# Which side chains suit a three-helix minibinder on ferredoxin

The target is ferredoxin from Hyphomonadaceae, a member of a family of small iron-sulfur proteins that carry electrons.

Target sequence: MAYRIHIHRRSTHWAKPSEGNITLDEVKALALKYPYLDFVEREERVGIGQCCGGKVCWTDDNILMGFQFAEGQLTADYVDDETVCRALYLAGLLKAKVQGDEGEFYRAGADGVEHYKS

The starting design is an 84-residue minibinder made of three helices.

Starting design: MSRETARALARKWVRETKKLLKGETDEGFILFVKLRLLELLDEFLEEAEKSGKSEKELEEELIRYMKENYERIKKEYKELKAKQ

The two are predicted to dock like this:
Amino acid sequence: MAYRIHIHRRSTHWAKPSEGNITLDEVKALALKYPYLDFVEREERVGIGQCCGGKVCWTDDNILMGFQFAEGQLTADYVDDETVCRALYLAGLLKAKVQGDEGEFYRAGADGVEHYKS
Amino acid sequence: MSRETARALARKWVRETKKLLKGETDEGFILFVKLRLLELLDEFLEEAEKSGKSEKELEEELIRYMKENYERIKKEYKELKAKQ
């Protein structure tokens, strides 16, 4: 059972893209501005079609630890403490929220990562 | 400064952060330090761009800058916990 986290600007990560998008241009601009970030263009396959997308990764990391851009949000499939920390940092840069597959939102608290309900 | 040099410095920064946090078990402290040091990396790279210093000079400065700020960040975290 794969657990994922999402960086988004919506009420919840499964809401329609019309509620709010992180744009591909914004993601590419982050990778240009911050030298420790890479944007790796990747074909995102949907059914028999293909769509443009990519991953945001740290330069020292395996691309599997990156954040896939699709449909106005960033998603990480590999989740550990480091990934959550990086998601919180990226969300701050994007004025976005971090939410897990179970609906919990993440934030940095004095005792570490905290969950909250929106 | 070239983008390649900036990326090398950023990779070293990440590795040095791991060294500073070696043996730490307080999850709140670890998160606080990681986020604060990433913010400081941006500042470090901006000043490095302006400096005209060699990559070797910048690597030595990076280590000193991180160690000094780490001590300050530890004090900030203790103050944060005390207000809890």

Helix 1 lies along the target's Pro35 to Asp38 stretch and reaches toward Thr59 and Asp60. Helix 2 runs through the middle of the site, with leucines against the target's Cys85 and Tyr89 and with Asp42 near Tyr34 and Tyr36. Helix 3 adds Tyr77, Leu80 and Lys81 at the target's Ala110 and Asp111. Structures and binding effects alike come from a prediction model, not from laboratory tests.

Each variant below is compared with the parent sequence, meaning the best design up to that point.

## 1. L31Y

This edit replaces Leu31, in the middle of helix 2, with tyrosine. In the parent sequence Leu31 sits against the target's Cys85, Ala108, Gly112 and Val113, a mostly small and nonpolar patch. The variant is expected to be a weaker binder, so Leu31 stays. The model does not settle on a placement for the variant, so Tyr31 has no contacts to read. A plausible reason is size: a bulky ring with a polar hydroxyl may not fit where a leucine did.

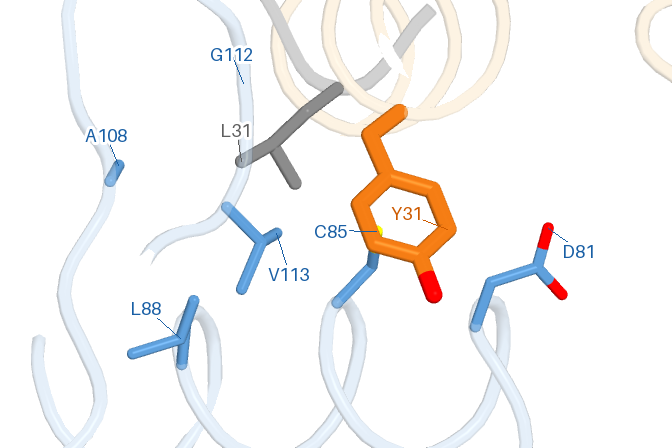
L31Y in close-up, with the old side chain in gray, the new one in orange and the target's residues, including Cys85, Ala108 and Val113, in blue. The close-ups each come from a single predicted structure, whose polar contacts are dashed; the discussion ignores those that don't recur across predictions.

## 2. R7K/V14H

Two edits fall on helix 1. Arg7 hydrogen-bonds to the backbone of the target's Pro35, packs against Pro35 and Thr59, and forms a salt bridge with Asp38. Val14, two turns further along, touches Asp60. Together the edits give a large predicted gain, and both are carried forward. Lys7 keeps the salt bridge and the backbone hydrogen bond but gives up Thr59, while His14 now reaches Trp58 as well as Asp60. The wider contact of an aromatic ring at position 14 may help, though the pair was modelled only together and the credit can't be divided.

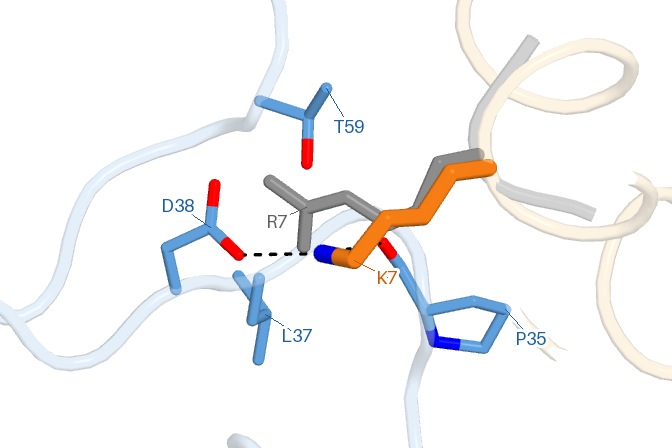
The R7K edit beside the target's Pro35, Asp38 and Thr59.

## 3. K7R/L38N

The first edit returns position 7 to arginine; the second swaps Leu38, on helix 2, for asparagine. Lys7 holds Pro35 and Asp38 of the target, and Leu38 packs on Tyr89. The modelled interaction gets much weaker, and neither edit is kept. No settled placement emerges, so there are no new contacts to compare. Asparagine is polar where leucine offered a greasy surface to Tyr89, which could account for part of the loss, but the two edits are not separated.

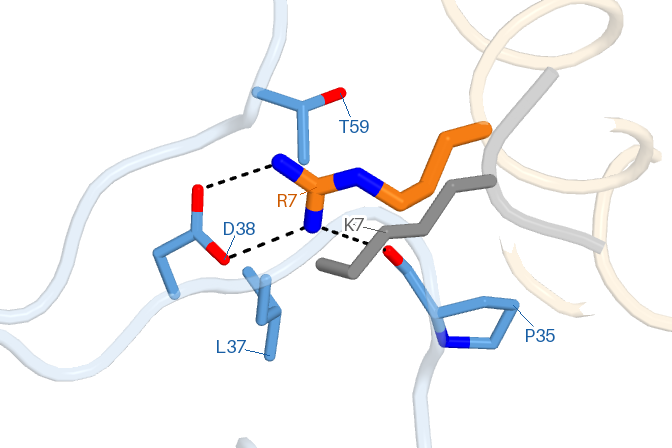
The K7R edit near the target's Pro35, Leu37, Asp38 and Thr59.

## 4. K7W

Here Lys7 alone becomes tryptophan. The lysine it replaces bonds to the backbone of the target's Pro35, packs on that proline and pairs with Asp38. The edit is predicted to be severely damaging, and the parent sequence stands. The model finds no stable arrangement for Trp7. Tryptophan carries no charge, so it cannot replace the salt bridge to Asp38, and that is the likeliest explanation.

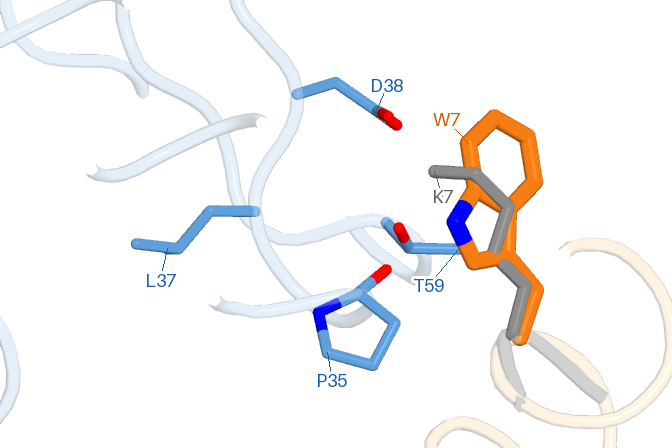
K7W, with the variant laid onto the earlier design's pose, near the target's Pro35, Asp38 and Thr59.

## 5. L38V/L41Y

Both edits are on helix 2. Leu38 packs on the target's Tyr89, and Leu41 packs on Tyr36. The pair is expected to reduce affinity sharply, so both leucines remain. Again the model commits to no pose. Valine is shorter than leucine and tyrosine is bulkier and more polar, so either change could disturb the packing; this variant can't say which matters more.

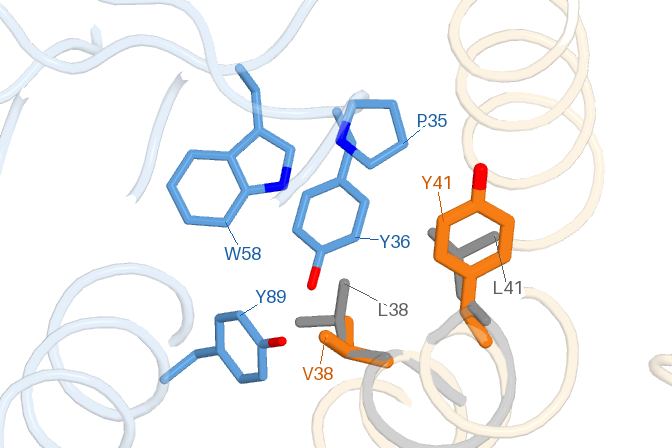
L38V/L41Y near the target's Pro35, Tyr36, Trp58 and Tyr89.

## 6. L45I

Leu45, near the end of helix 2, rests on the target's Pro35. This edit turns it into isoleucine, which has the same atoms in a different branching pattern. A predicted loss follows, plain but not among the largest, and leucine is retained. Ile45 still packs on Pro35, yet Lys7 on helix 1 no longer hydrogen-bonds to that proline's backbone. The altered shape may shift the fit slightly around Pro35.

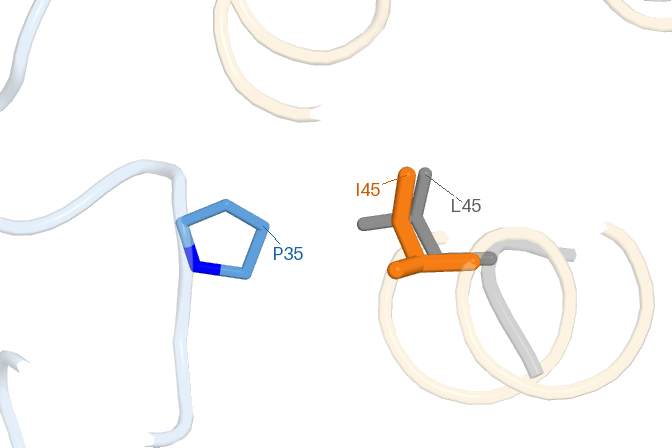
L45I against the target's Pro35.

## 7. K34Q

Lys34 on helix 2 forms a salt bridge with the target's Glu82 and packs on Cys85. The edit makes it glutamine, similar in reach but uncharged. The variant is expected to be a far weaker binder and is dropped. Gln34 still packs on Cys85, but the salt bridge is gone, and Lys7 also loses its packing on Pro35. Losing a positive charge opposite Glu82 is the probable cause.

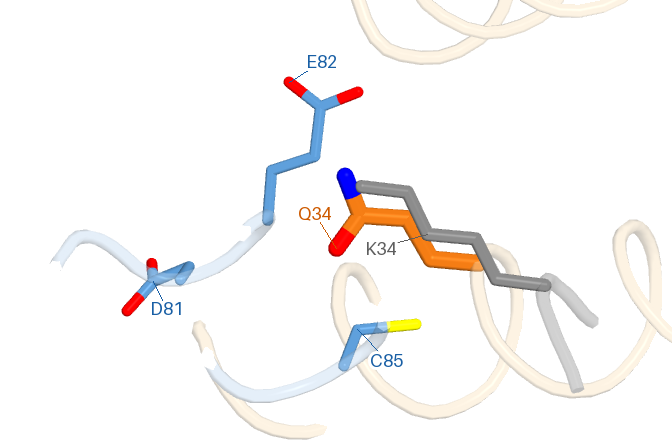
K34Q near the target's Asp81, Glu82 and Cys85.

## 8. H14Y/L45I

This variant combines tyrosine at position 14 with the isoleucine at 45 already seen in variant 6. His14 packs on the target's Trp58 and Asp60; Leu45 packs on Pro35. The modelled interaction becomes much weaker, and the parent sequence is unchanged. Tyr14 makes no lasting contact with the target, while Ile45 keeps Pro35. Lys7 trades its Pro35 contacts for Thr59, and Gln84 loses a hydrogen bond to Asp111. L45I alone was already unfavorable, so H14Y may add to the loss, but the contacts don't show why Tyr14 fails to settle.

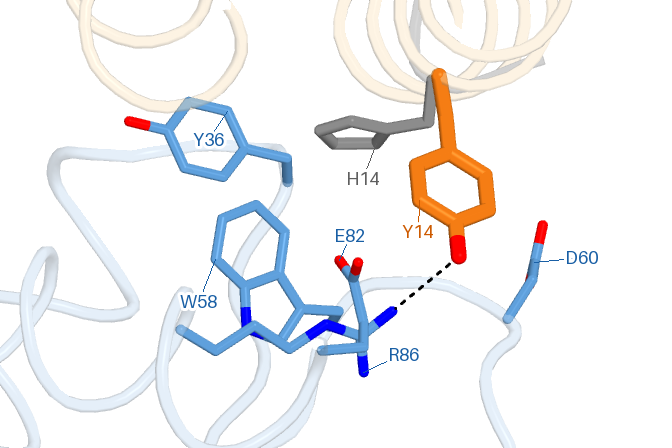
The H14Y edit near the target's Tyr36, Trp58 and Asp60.

## 9. R11K/E27R

Arg11 on helix 1 only grazes the target's Thr59 and Asp60. Glu27, at the start of helix 2, lies close to Asp81, a residue of the same charge. The edits make them lysine and arginine. The result is a large predicted loss, and neither is adopted. Locally the new contacts look reasonable: Lys11 packs on Asp60, and Arg27 forms a salt bridge with Asp81. Elsewhere, Lys7 loses its hydrogen bond to Pro35 and Gln84 loses the one to Asp111. The contacts don't clearly explain the size of the drop, nor which edit causes it.

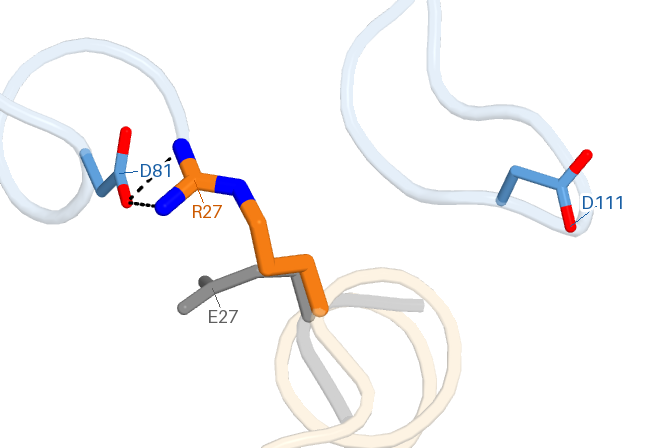
The E27R edit near the target's Asp81 and Asp111.

## 10. L41F

Leu41 packs on the target's Tyr36, and this edit replaces it with phenylalanine. It is predicted to be strongly damaging, so Leu41 stays. Phe41 still packs on Tyr36, but neighboring Asp42 loses its own packing on that tyrosine. The larger ring probably crowds this spot, so more aromatic surface is no advantage here.

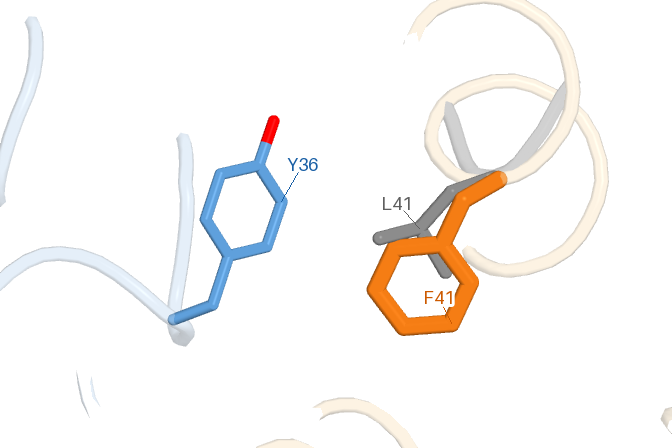
L41F against the target's Tyr36.

## 11. E27K

Position 27 changes again, this time alone and to lysine. The parent's Glu27 sits near the like-charged Asp81 of the target. The edit is predicted to be advantageous, and Lys27 joins the parent sequence. It forms a salt bridge with Asp81, so a probable repulsion becomes an attraction.

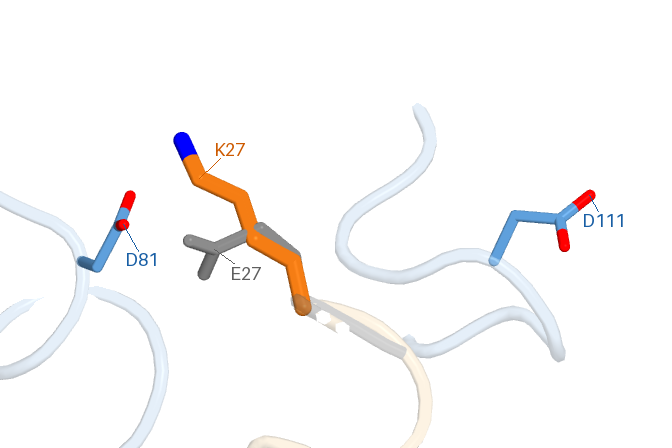
E27K near the target's Asp81 and Asp111.

## 12. G28F/D42E

Gly28, next to the new lysine, lightly touches the target's Ala110, Asp111 and Gly112. Asp42 packs on Tyr34 and Tyr36 and hydrogen-bonds to Tyr36 and Tyr89. The edits install phenylalanine and glutamate. Affinity is expected to fall steeply, and both original residues are kept. The model offers no settled pose. Phenylalanine is far larger than glycine, and glutamate is longer than aspartate, so either may upset a close fit; the pair leaves the question open.

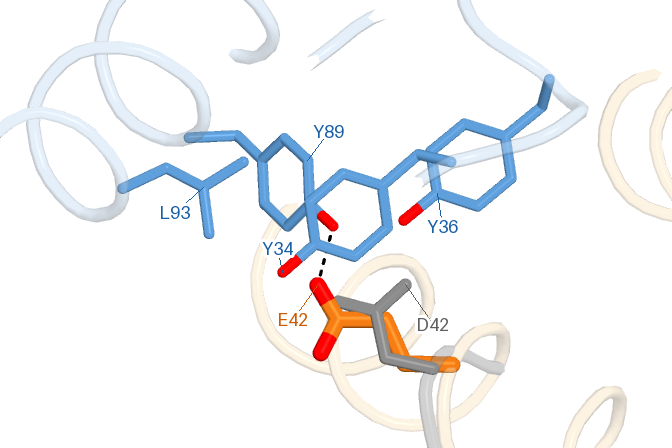
The D42E edit near the target's Tyr34, Tyr36 and Tyr89.

## 13. H14F

His14, which packs on the target's Trp58 in the current parent, becomes phenylalanine. The modelled interaction gets stronger, and Phe14 is carried forward. It packs on Tyr36, Trp58 and Asp60. Around it, Arg3 gains a salt bridge with Asp38, and Arg11 now packs on and hydrogen-bonds to Thr59, while Lys7 gives up its packing on Pro35 and a hydrogen bond to Thr59. A nonpolar aromatic ring likely suits the neighboring Tyr36 and Trp58.

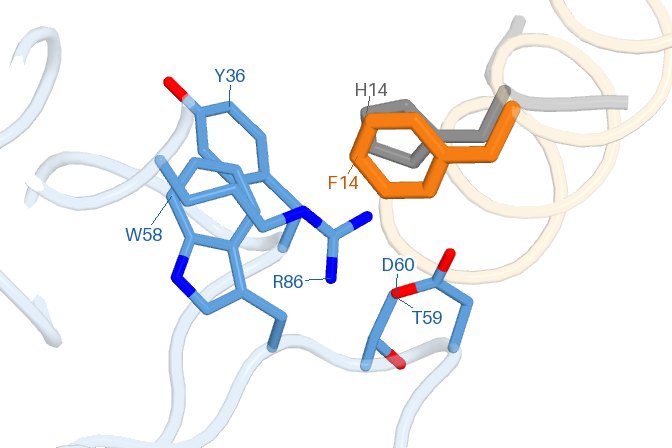
H14F near the target's Tyr36, Trp58, Thr59 and Asp60.

## 14. L35S

Leu35, in the center of helix 2, packs on the target's Cys85 and Tyr89. The edit shortens it to serine. A severe predicted loss results, and leucine stays. Ser35 has no steady contact with the target, and Arg3 and Lys34 lose contacts too. Serine is probably too small and polar to fill this space.

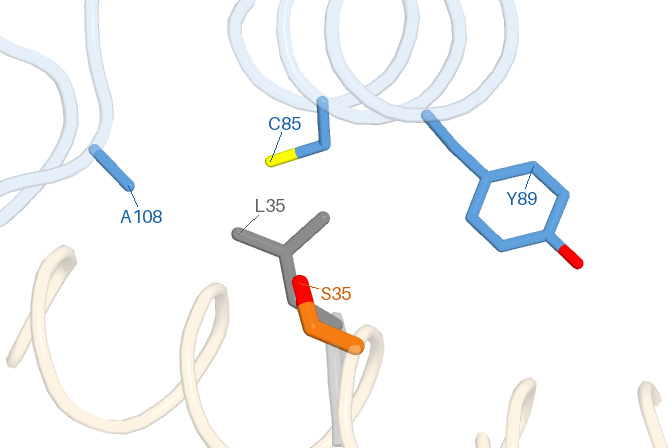
L35S near the target's Cys85, Tyr89 and Ala108.

## 15. L35R

The same leucine, with the same Cys85 and Tyr89 contacts, is now exchanged for arginine. The variant is expected to bind much more weakly, and it is rejected. Arg35 hydrogen-bonds to the backbone of Gly109 and Gly112, but the packing on Cys85 and Tyr89 disappears, as does Arg3's salt bridge with Asp38. New polar contacts apparently don't repay the lost nonpolar ones.

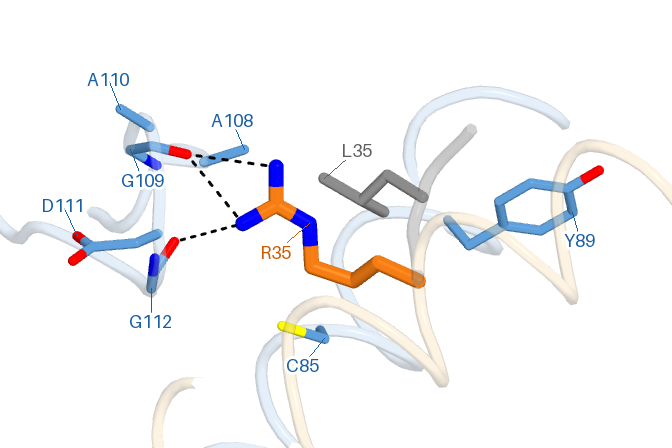
L35R near the target's Cys85, Tyr89, Gly109 and Gly112.

## 16. K7L

Lys7, which bonds to the Pro35 backbone and pairs with Asp38 of the target, becomes leucine. The model predicts a heavy loss of affinity, so lysine remains. Leu7 packs on Thr59 but can form neither of the old polar contacts, and Arg3 and Arg11 lose theirs with Asp38 and Thr59. As with tryptophan, the missing charge is the likely problem.

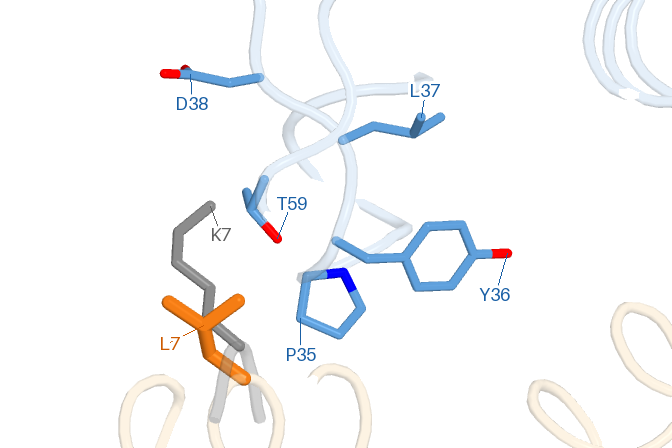
K7L near the target's Pro35, Asp38 and Thr59.

## The best design and what this target wants

The best design is the parent left by variant 13. It differs from the start by R7K, V14F and E27K, and is predicted to bind far more strongly.

Final design: MSRETAKALARKWFRETKKLLKGETDKGFILFVKLRLLELLDEFLEEAEKSGKSEKELEEELIRYMKENYERIKKEYKELKAKQ

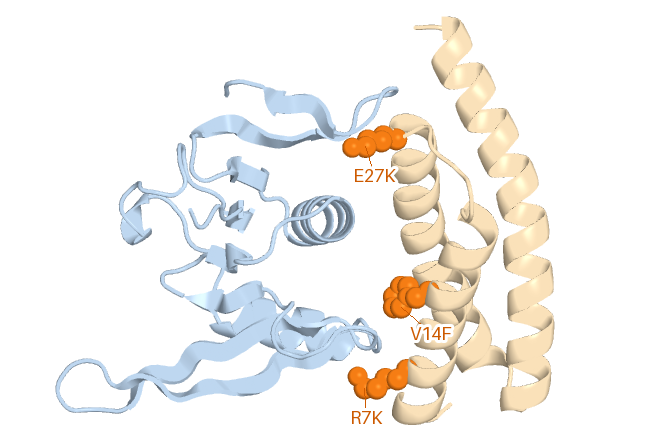
The whole final complex, with the target in pale blue, the binder in pale orange and the side chains that differ from the start as orange spheres.

The predictions favor a nonpolar helix 2 core. Leu35 is the clearest case, since both serine and arginine fail there. Leu31, Leu41 and Leu45 also resist single edits, even to other nonpolar residues at 41 and 45. Leu38 probably belongs with them, though it was changed only in pairs.

Around that core, the target's acidic residues call for positive charge: Lys7 for Asp38, Lys27 for Asp81 and Lys34 for Glu82. Uncharged replacements at 7 and 34 are predicted to be costly. Arginine at 7 or 27 remains unresolved, because each was tried against a later parent only alongside another edit.

Position 14 favors phenylalanine beside Tyr36 and Trp58. Tyrosine did poorly there, but in company with L45I. Keeping Gly28 and Asp42 is the cautious choice, as their edits were never separated. The main things to avoid are polar groups in the leucine core, extra bulk at 31 and 41, and negative charge facing Asp81.